Scientist: The target is L-threonylcarbamoyladenylate synthase from a Bacteroidales bacterium, possibly just one domain of it.

Target sequence: MEKEILRCVDRLKKGEVILYPTDTIWGIGCNALNAKTIERIYNIKQRNESKSMLVLLDKAEKIPLYVKKIPLIAWDLITQTDRPTTFIYPTAQNLPKMIIPADGTIAIRITKNAFCKRLIQVLDAPLISTSANISGTTPPNTFNEISKEIIKQMDYIVPEKYADSTDYKPSRIIRFIDDYNFLIIRE

Starting binder: QRKILRPAIDAFIKAAKRVAEENGIDPKNVDRVDVTYRPGDGYISIKVYLDDGRPYEIRVRRRDLRR

The predicted pose of the binder on its target:
Amino acid sequence: MEKEILRCVDRLKKGEVILYPTDTIWGIGCNALNAKTIERIYNIKQRNESKSMLVLLDKAEKIPLYVKKIPLIAWDLITQTDRPTTFIYPTAQNLPKMIIPADGTIAIRITKNAFCKRLIQVLDAPLISTSANISGTTPPNTFNEISKEIIKQMDYIVPEKYADSTDYKPSRIIRFIDDYNFLIIRE
Amino acid sequence: QRKILRPAIDAFIKAAKRVAEENGIDPKNVDRVDVTYRPGDGYISIKVYLDDGRPYEIRVRRRDLRR
């Protein structure tokens, strides 16, 4: 695993786009601090740049790097999730503006997939995560459902053996409104 | 001391679905669930919004969410 991690980190630092397994479904990703590579992903997906993207982190302690004001209730919820959960935080910071909507929010998931955690740790940057499909089409649940048109545009494909999740569902989505209020968007 | 908030998200969802059913509302017509949690309150406020924007509010004792 470490040899594969070092290879992926080198590619991500060079601004490459990867296809990789996550704790939900396969994702297209890059170094979330690289605006040019993010733009490539928007083009690959044919996605409107005004739409936000998810970033993955390896641990909750890094959230303050990318969120200016973390609502008080967030600490109670993010450490006690029983399944993959994406939290939408107000007041994004230190991220490219193209992934921050007009309302200033940012979607973050703390990944529990061992490969992704180690990759983000060694990369020392958030990892972009989006479904491996053209925008407006059904996201693939498995590697074999990913179209050849997507595959051809990936600079690197992480070996399937690092996909240790059997969960095919997208994550739960919760939006923080303020210190004491949140919305359940998708269960 | 911060109260222990167990994994309560599923409990909030279950409570919201129960309130919808008890009021003759198909749970699939629930648009969103708004949760308010304040330190020091013995209750957590849950608002279930329907398609027309009308909220149904319930209060759930914090200790009952640990189940």

Colleague: All structures and binding outcomes here come from computation, not from experimental measurement.

Scientist: What's your view of R32Y? Does it push the binder's predicted affinity up or down?

Colleague: Up. In the binder's strand, Arg32 rests against the target's Leu183, whereas Tyr32 reaches both Leu183 and Ile185. An aromatic ring probably covers these nonpolar side chains better than a flexible, charged arginine. This candidate becomes the template.

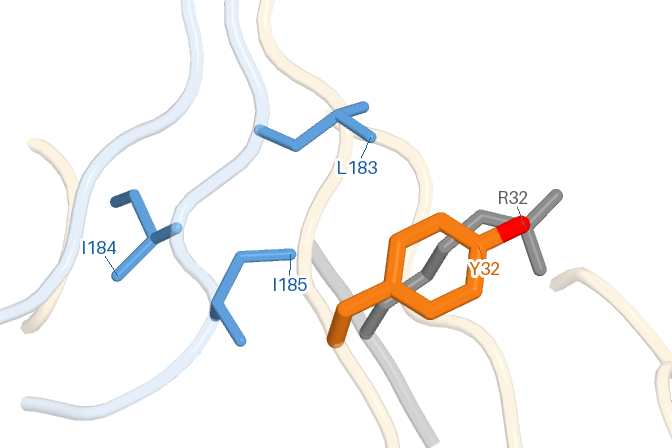
R32Y beside the target's Leu183, Ile184 and Ile185, with the old side chain gray, the new one orange and target residues blue. Dashes in these pictures mark polar contacts in a single prediction; the text goes by what most predictions agree on, which may be fewer bonds.

Scientist: I'm considering ordering the Y37I variant. Should it bind better or worse than the template?

Colleague: Better, by prediction. The binder's loop residue Tyr37 touches the target's Ile73 and makes a backbone hydrogen bond with Tyr180. Ile37 keeps both and adds packing against Tyr180 and Phe182, so a compact, branched side chain seems to fit this hydrophobic patch better. Elsewhere, binder Ile4 and Leu5 gain contacts with target Leu72 and Phe182, respectively, while binder Arg38 leaves Tyr180. Y37I joins the template.

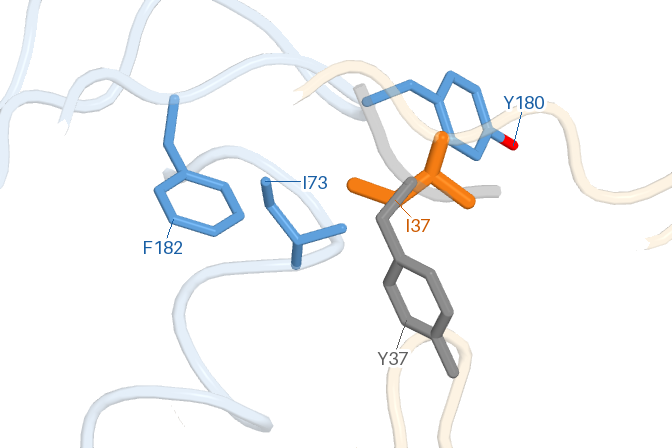
Y37I with the target's Ile73, Tyr180 and Phe182.

Scientist: Tell me plainly whether R2T helps or harms predicted binding.

Colleague: Neither, really. Arg2, near the binder's N-terminus, only grazes the target's Asp76, and Thr2 has no lasting contact. There is apparently little to lose here. The template keeps arginine.

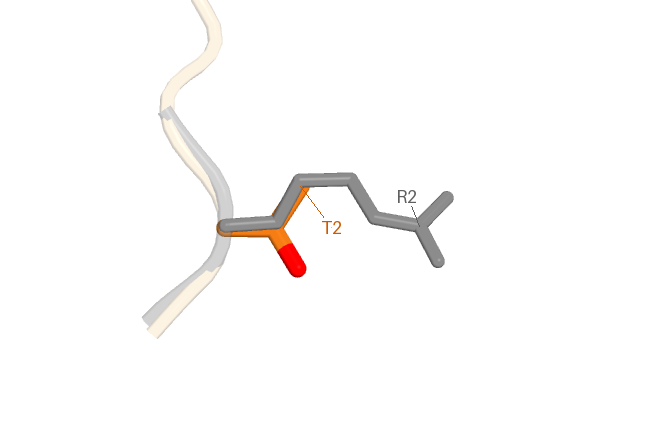
R2T, with no target residue near enough to draw.

Scientist: Does V33F weaken or strengthen binding in the model?

Colleague: It weakens it. Like Val33, the binder's Phe33 pairs its backbone with the target's Ile184 and lies against that side chain. But binder Ile37 loses its packing on target Ile73 and Tyr180, although binder Ile9 gains Leu77. The larger ring may shift how the strand sits, so valine stays.

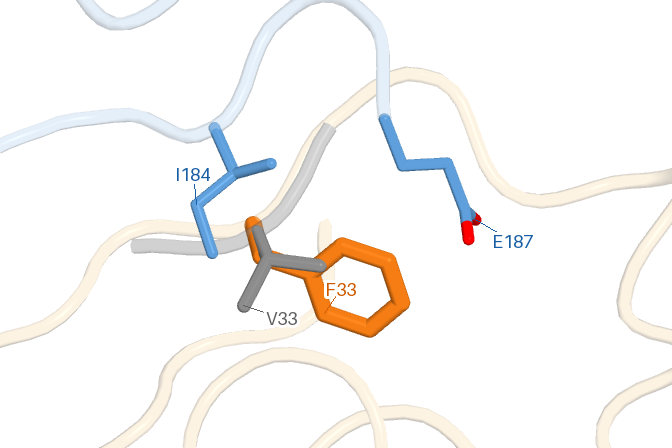
V33F with the target's Ile184 and Glu187.

Scientist: Which way do you expect D31L to move affinity, up or down?

Colleague: Neither direction, it seems. The binder's strand residue 31 only brushes the target's Ile185, whether aspartate or leucine. Binder Ile9 picks up target Leu77, to no clear benefit. A hydrophobic side chain presumably needs closer contact to pay off. The template is unchanged.

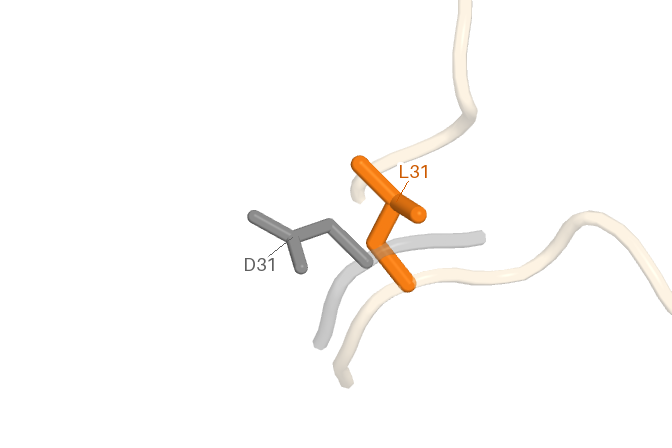
D31L, with no target residue within drawing range.

Scientist: Suppose I order V33S. Would it bind better or worse than the template?

Colleague: Far worse; predicted binding drops sharply. The binder's Val33 provides backbone pairing and packing with the target's Ile184, but with serine the model cannot place the binder reliably. Serine offers little nonpolar surface and favors strands less than valine. Together with V33F, this suggests a need for a medium-sized hydrophobic residue. Valine remains.

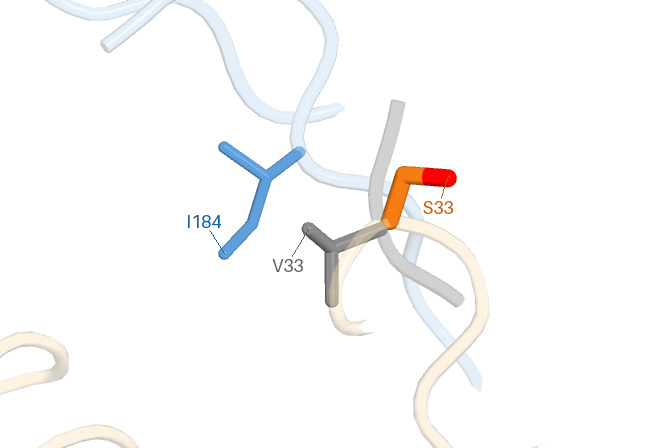
V33S with the target's Ile184.

Scientist: Put simply, does P39L help or harm?

Colleague: It harms predicted binding badly. The binder's Pro39 and its replacement both lie against the target's Tyr180, so the contacts don't explain the drop. Proline's restricted backbone may hold this loop in shape. It stays in the template.

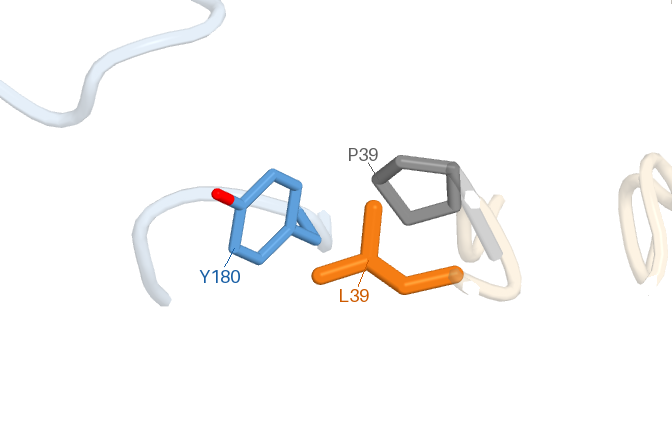
P39L with the target's Tyr180.

Scientist: Is I9A expected to weaken or strengthen binding?

Colleague: To weaken it. From the binder's helix, Ile9 presses against the target's Phe87, Arg172 and Ile174. Ala9 only skims Leu77, Gln80, Arg172 and Ile174. A lone methyl group probably leaves this space underfilled, and the mutation is dropped.

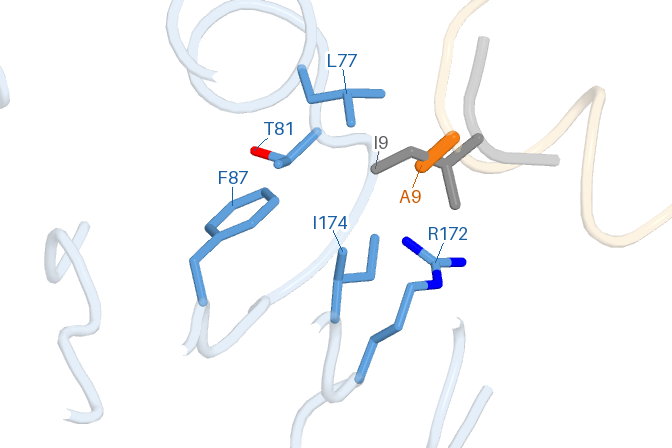
I9A among the target's Leu77, Thr81, Phe87, Arg172 and Ile174.

Scientist: I'd like your opinion on K17R. Does computed affinity rise or fall?

Colleague: Neither, it appears. Lys17 in the binder's helix forms a salt bridge with the target's Glu187, and Arg17 does too. Either positive side chain seems adequate, so the template retains lysine.

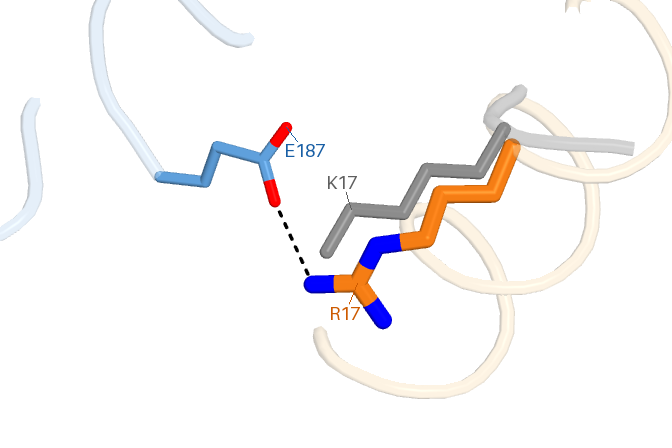
K17R with the target's Glu187.

Scientist: I'm weighing an order for I13K. Is it better or worse than the template?

Colleague: Worse; predicted binding falls. The binder's helix residue Ile13 contacts the target's Ile184 and Glu187. Lys13 keeps only Glu187 and brings its positive charge near the target's Arg83. Binder Tyr32 and Val33 also lose packing on Ile185 and Ile184, respectively, though Ile9 gains Leu77. Lost hydrophobic cover and charge repulsion could both contribute. Isoleucine stays.

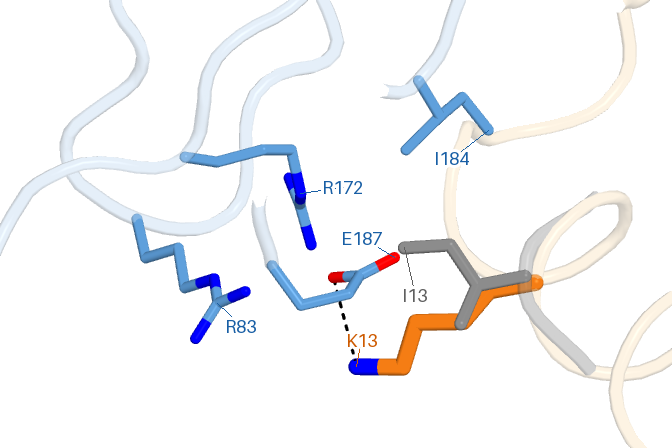
I13K with the target's Arg83, Arg172, Ile184 and Glu187.

Scientist: Give me a straight answer on D34L: help or harm?

Colleague: Neither, in the prediction. Asp34 in the binder's strand hydrogen-bonds to the target's Asn181 and touches Leu183; Leu34 keeps only the latter. Binder Thr36 gains packing on Asn181, but Val35 loses its backbone bond there, and Tyr32 and Ile37 lose target Ile185 and Ile73. Better nonpolar contact with Leu183 might offset those losses. The template doesn't change.

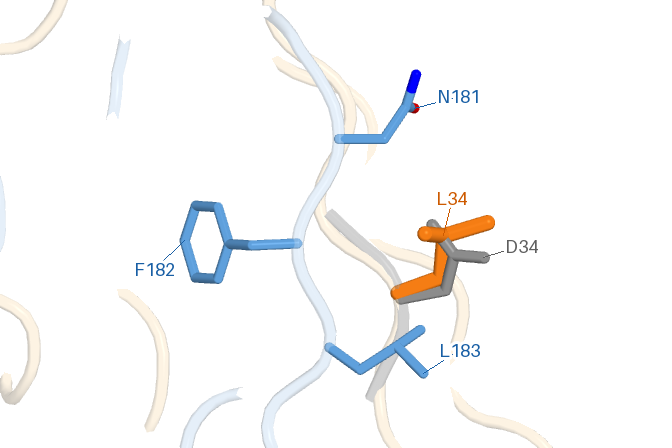
D34L with the target's Asn181, Phe182 and Leu183.

Scientist: Does I13R make modelled binding weaker or stronger?

Colleague: Weaker. The binder's Arg13 still touches the target's Glu187 but gives up Ile184, and binder Asp10 loses its salt bridge to target Arg172. Lysine and arginine both forfeit Ile184, which suggests this position needs hydrophobic packing more than a positive charge near Glu187. Ile13 is retained.

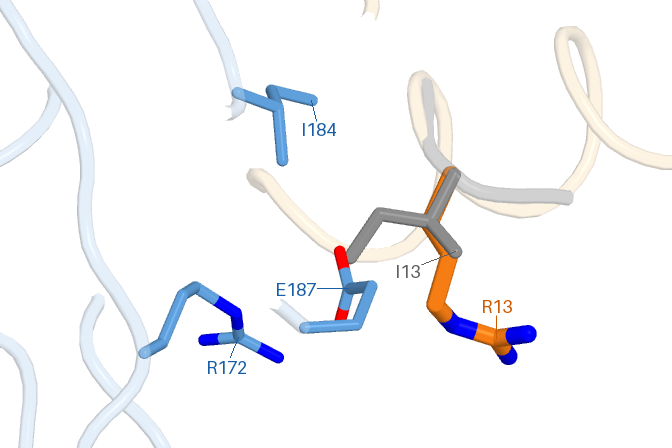
I13R with the target's Arg172, Ile184 and Glu187.

Scientist: Would you say L5F sends predicted affinity up or down?

Colleague: Down. In the binder's N-terminal loop, Leu5 nestles against the target's Asp76, Leu77 and Phe182, with backbone hydrogen bonds to Asp76 and Gln80. Phe5 trades all that for contact with Ile73, and binder Ile37 loses packing on target Tyr180. The rigid ring may not fit where leucine does, so leucine stays.

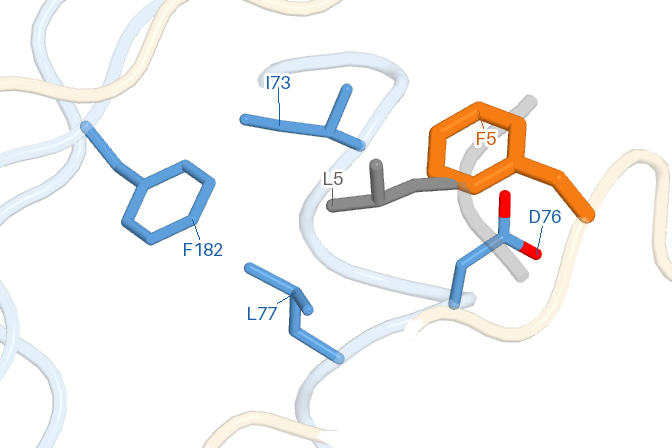
L5F with the target's Ile73, Asp76, Leu77 and Phe182.

Scientist: If I order P7R, should I expect better or worse binding than the template's?

Colleague: Worse, the model says. The binder's Pro7 hardly reaches the target's Gln80, and Arg7 has no consistent contact. Yet binder Leu5 loses target Phe182, and Val33 loses packing on Ile184. The effect looks indirect, perhaps because proline shapes the loop leading into the helix. The template keeps it.

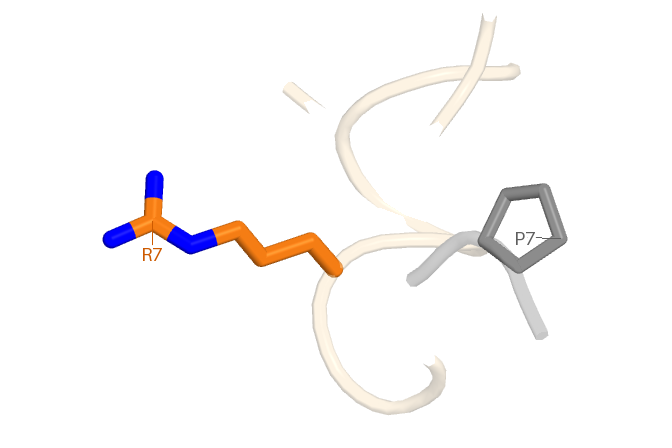
P7R, with the old binder overlaid on the new pose and no target residue close enough to show.

Scientist: In plain terms, does R6V help or harm predicted binding?

Colleague: It helps. The binder's loop residue Arg6 only grazes the target's Gln80. Val6 settles against Ile73, Leu77 and Phe182, and its backbone hydrogen-bonds to Asp76 and Gln80. Binder Ile9 also gains target Leu77, Phe182 and Ile184. Meanwhile, binder Ile4 and Leu5 lose their backbone bonds to Asp76, and Leu5 leaves Leu77. The loop seems to rearrange, with valine taking over much of Leu5's role on a patch too nonpolar for arginine. This candidate is the new template.

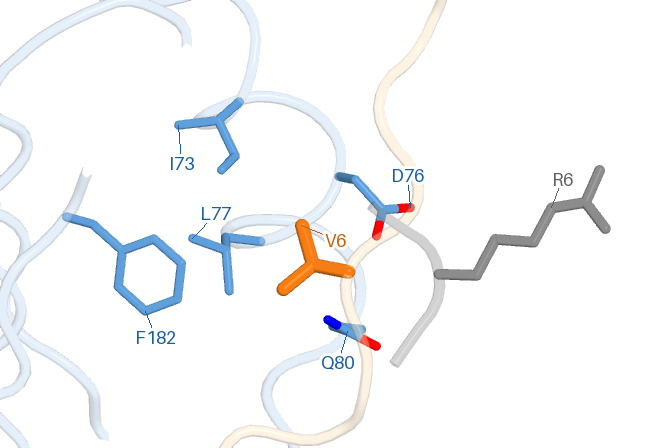
R6V with the target's Ile73, Asp76, Leu77, Gln80 and Phe182.

Scientist: Does D10N weaken or strengthen computed binding?

Colleague: Neither; it holds steady. Asp10 in the binder's helix forms salt bridges with the target's Arg83 and Arg172, while Asn10 makes a hydrogen bond to Arg172. A neutral polar group appears sufficient, perhaps because water competes for these charges. The template keeps aspartate.

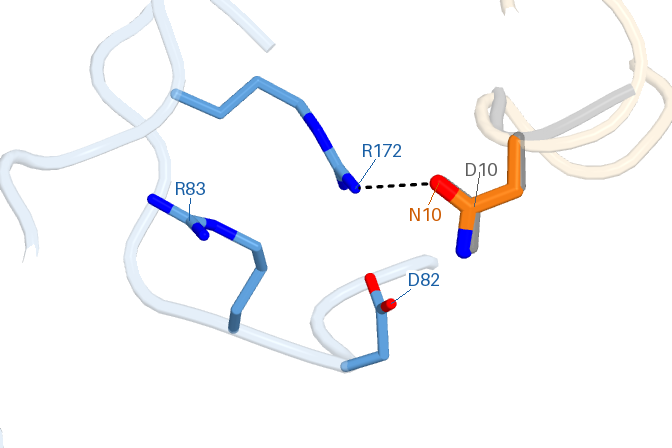
D10N with the target's Asp82, Arg83 and Arg172.

Scientist: Which candidate is best overall?

Colleague: The one carrying R6V/R32Y/Y37I. It is predicted to bind far better than the starting design, and its interface is modelled with confidence.

Final binder: QRKILVPAIDAFIKAAKRVAEENGIDPKNVDYVDVTIRPGDGYISIKVYLDDGRPYEIRVRRRDLRR

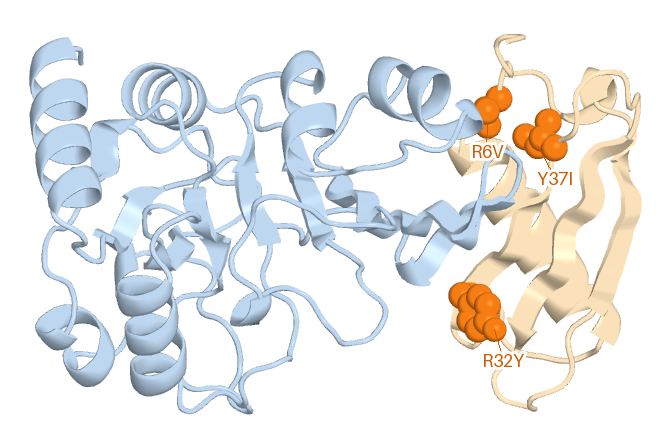
The final complex, with the target pale blue, the binder pale orange and the side chains that differ from the start as orange spheres.

Scientist: So what does this target want from a binder?

Colleague: The predictions favor backbone pairing supported by well-fitted hydrophobic side chains. Binder residues 33, 35 and 37 pair with the target's Ile184, Phe182 and Tyr180. Branched aliphatic residues suit that face: Val6 and Ile37 against target Ile73, Ile9 against Leu77, Ile174 and Phe182, and Ile13 and Val33 against Ile184. Tyrosine is favored at binder position 32, over target Leu183, although its Ile185 contact is absent from the final model.

The polar contacts look more forgiving. Binder position 17 takes lysine or arginine opposite Glu187, position 10 takes aspartate or asparagine opposite Arg172, and position 34 can spare its hydrogen bond. The predictions argue against phenylalanine at binder positions 5 and 33, alanine at 9, serine at 33 and positive charge at 13, and they favor keeping Pro7 and Pro39.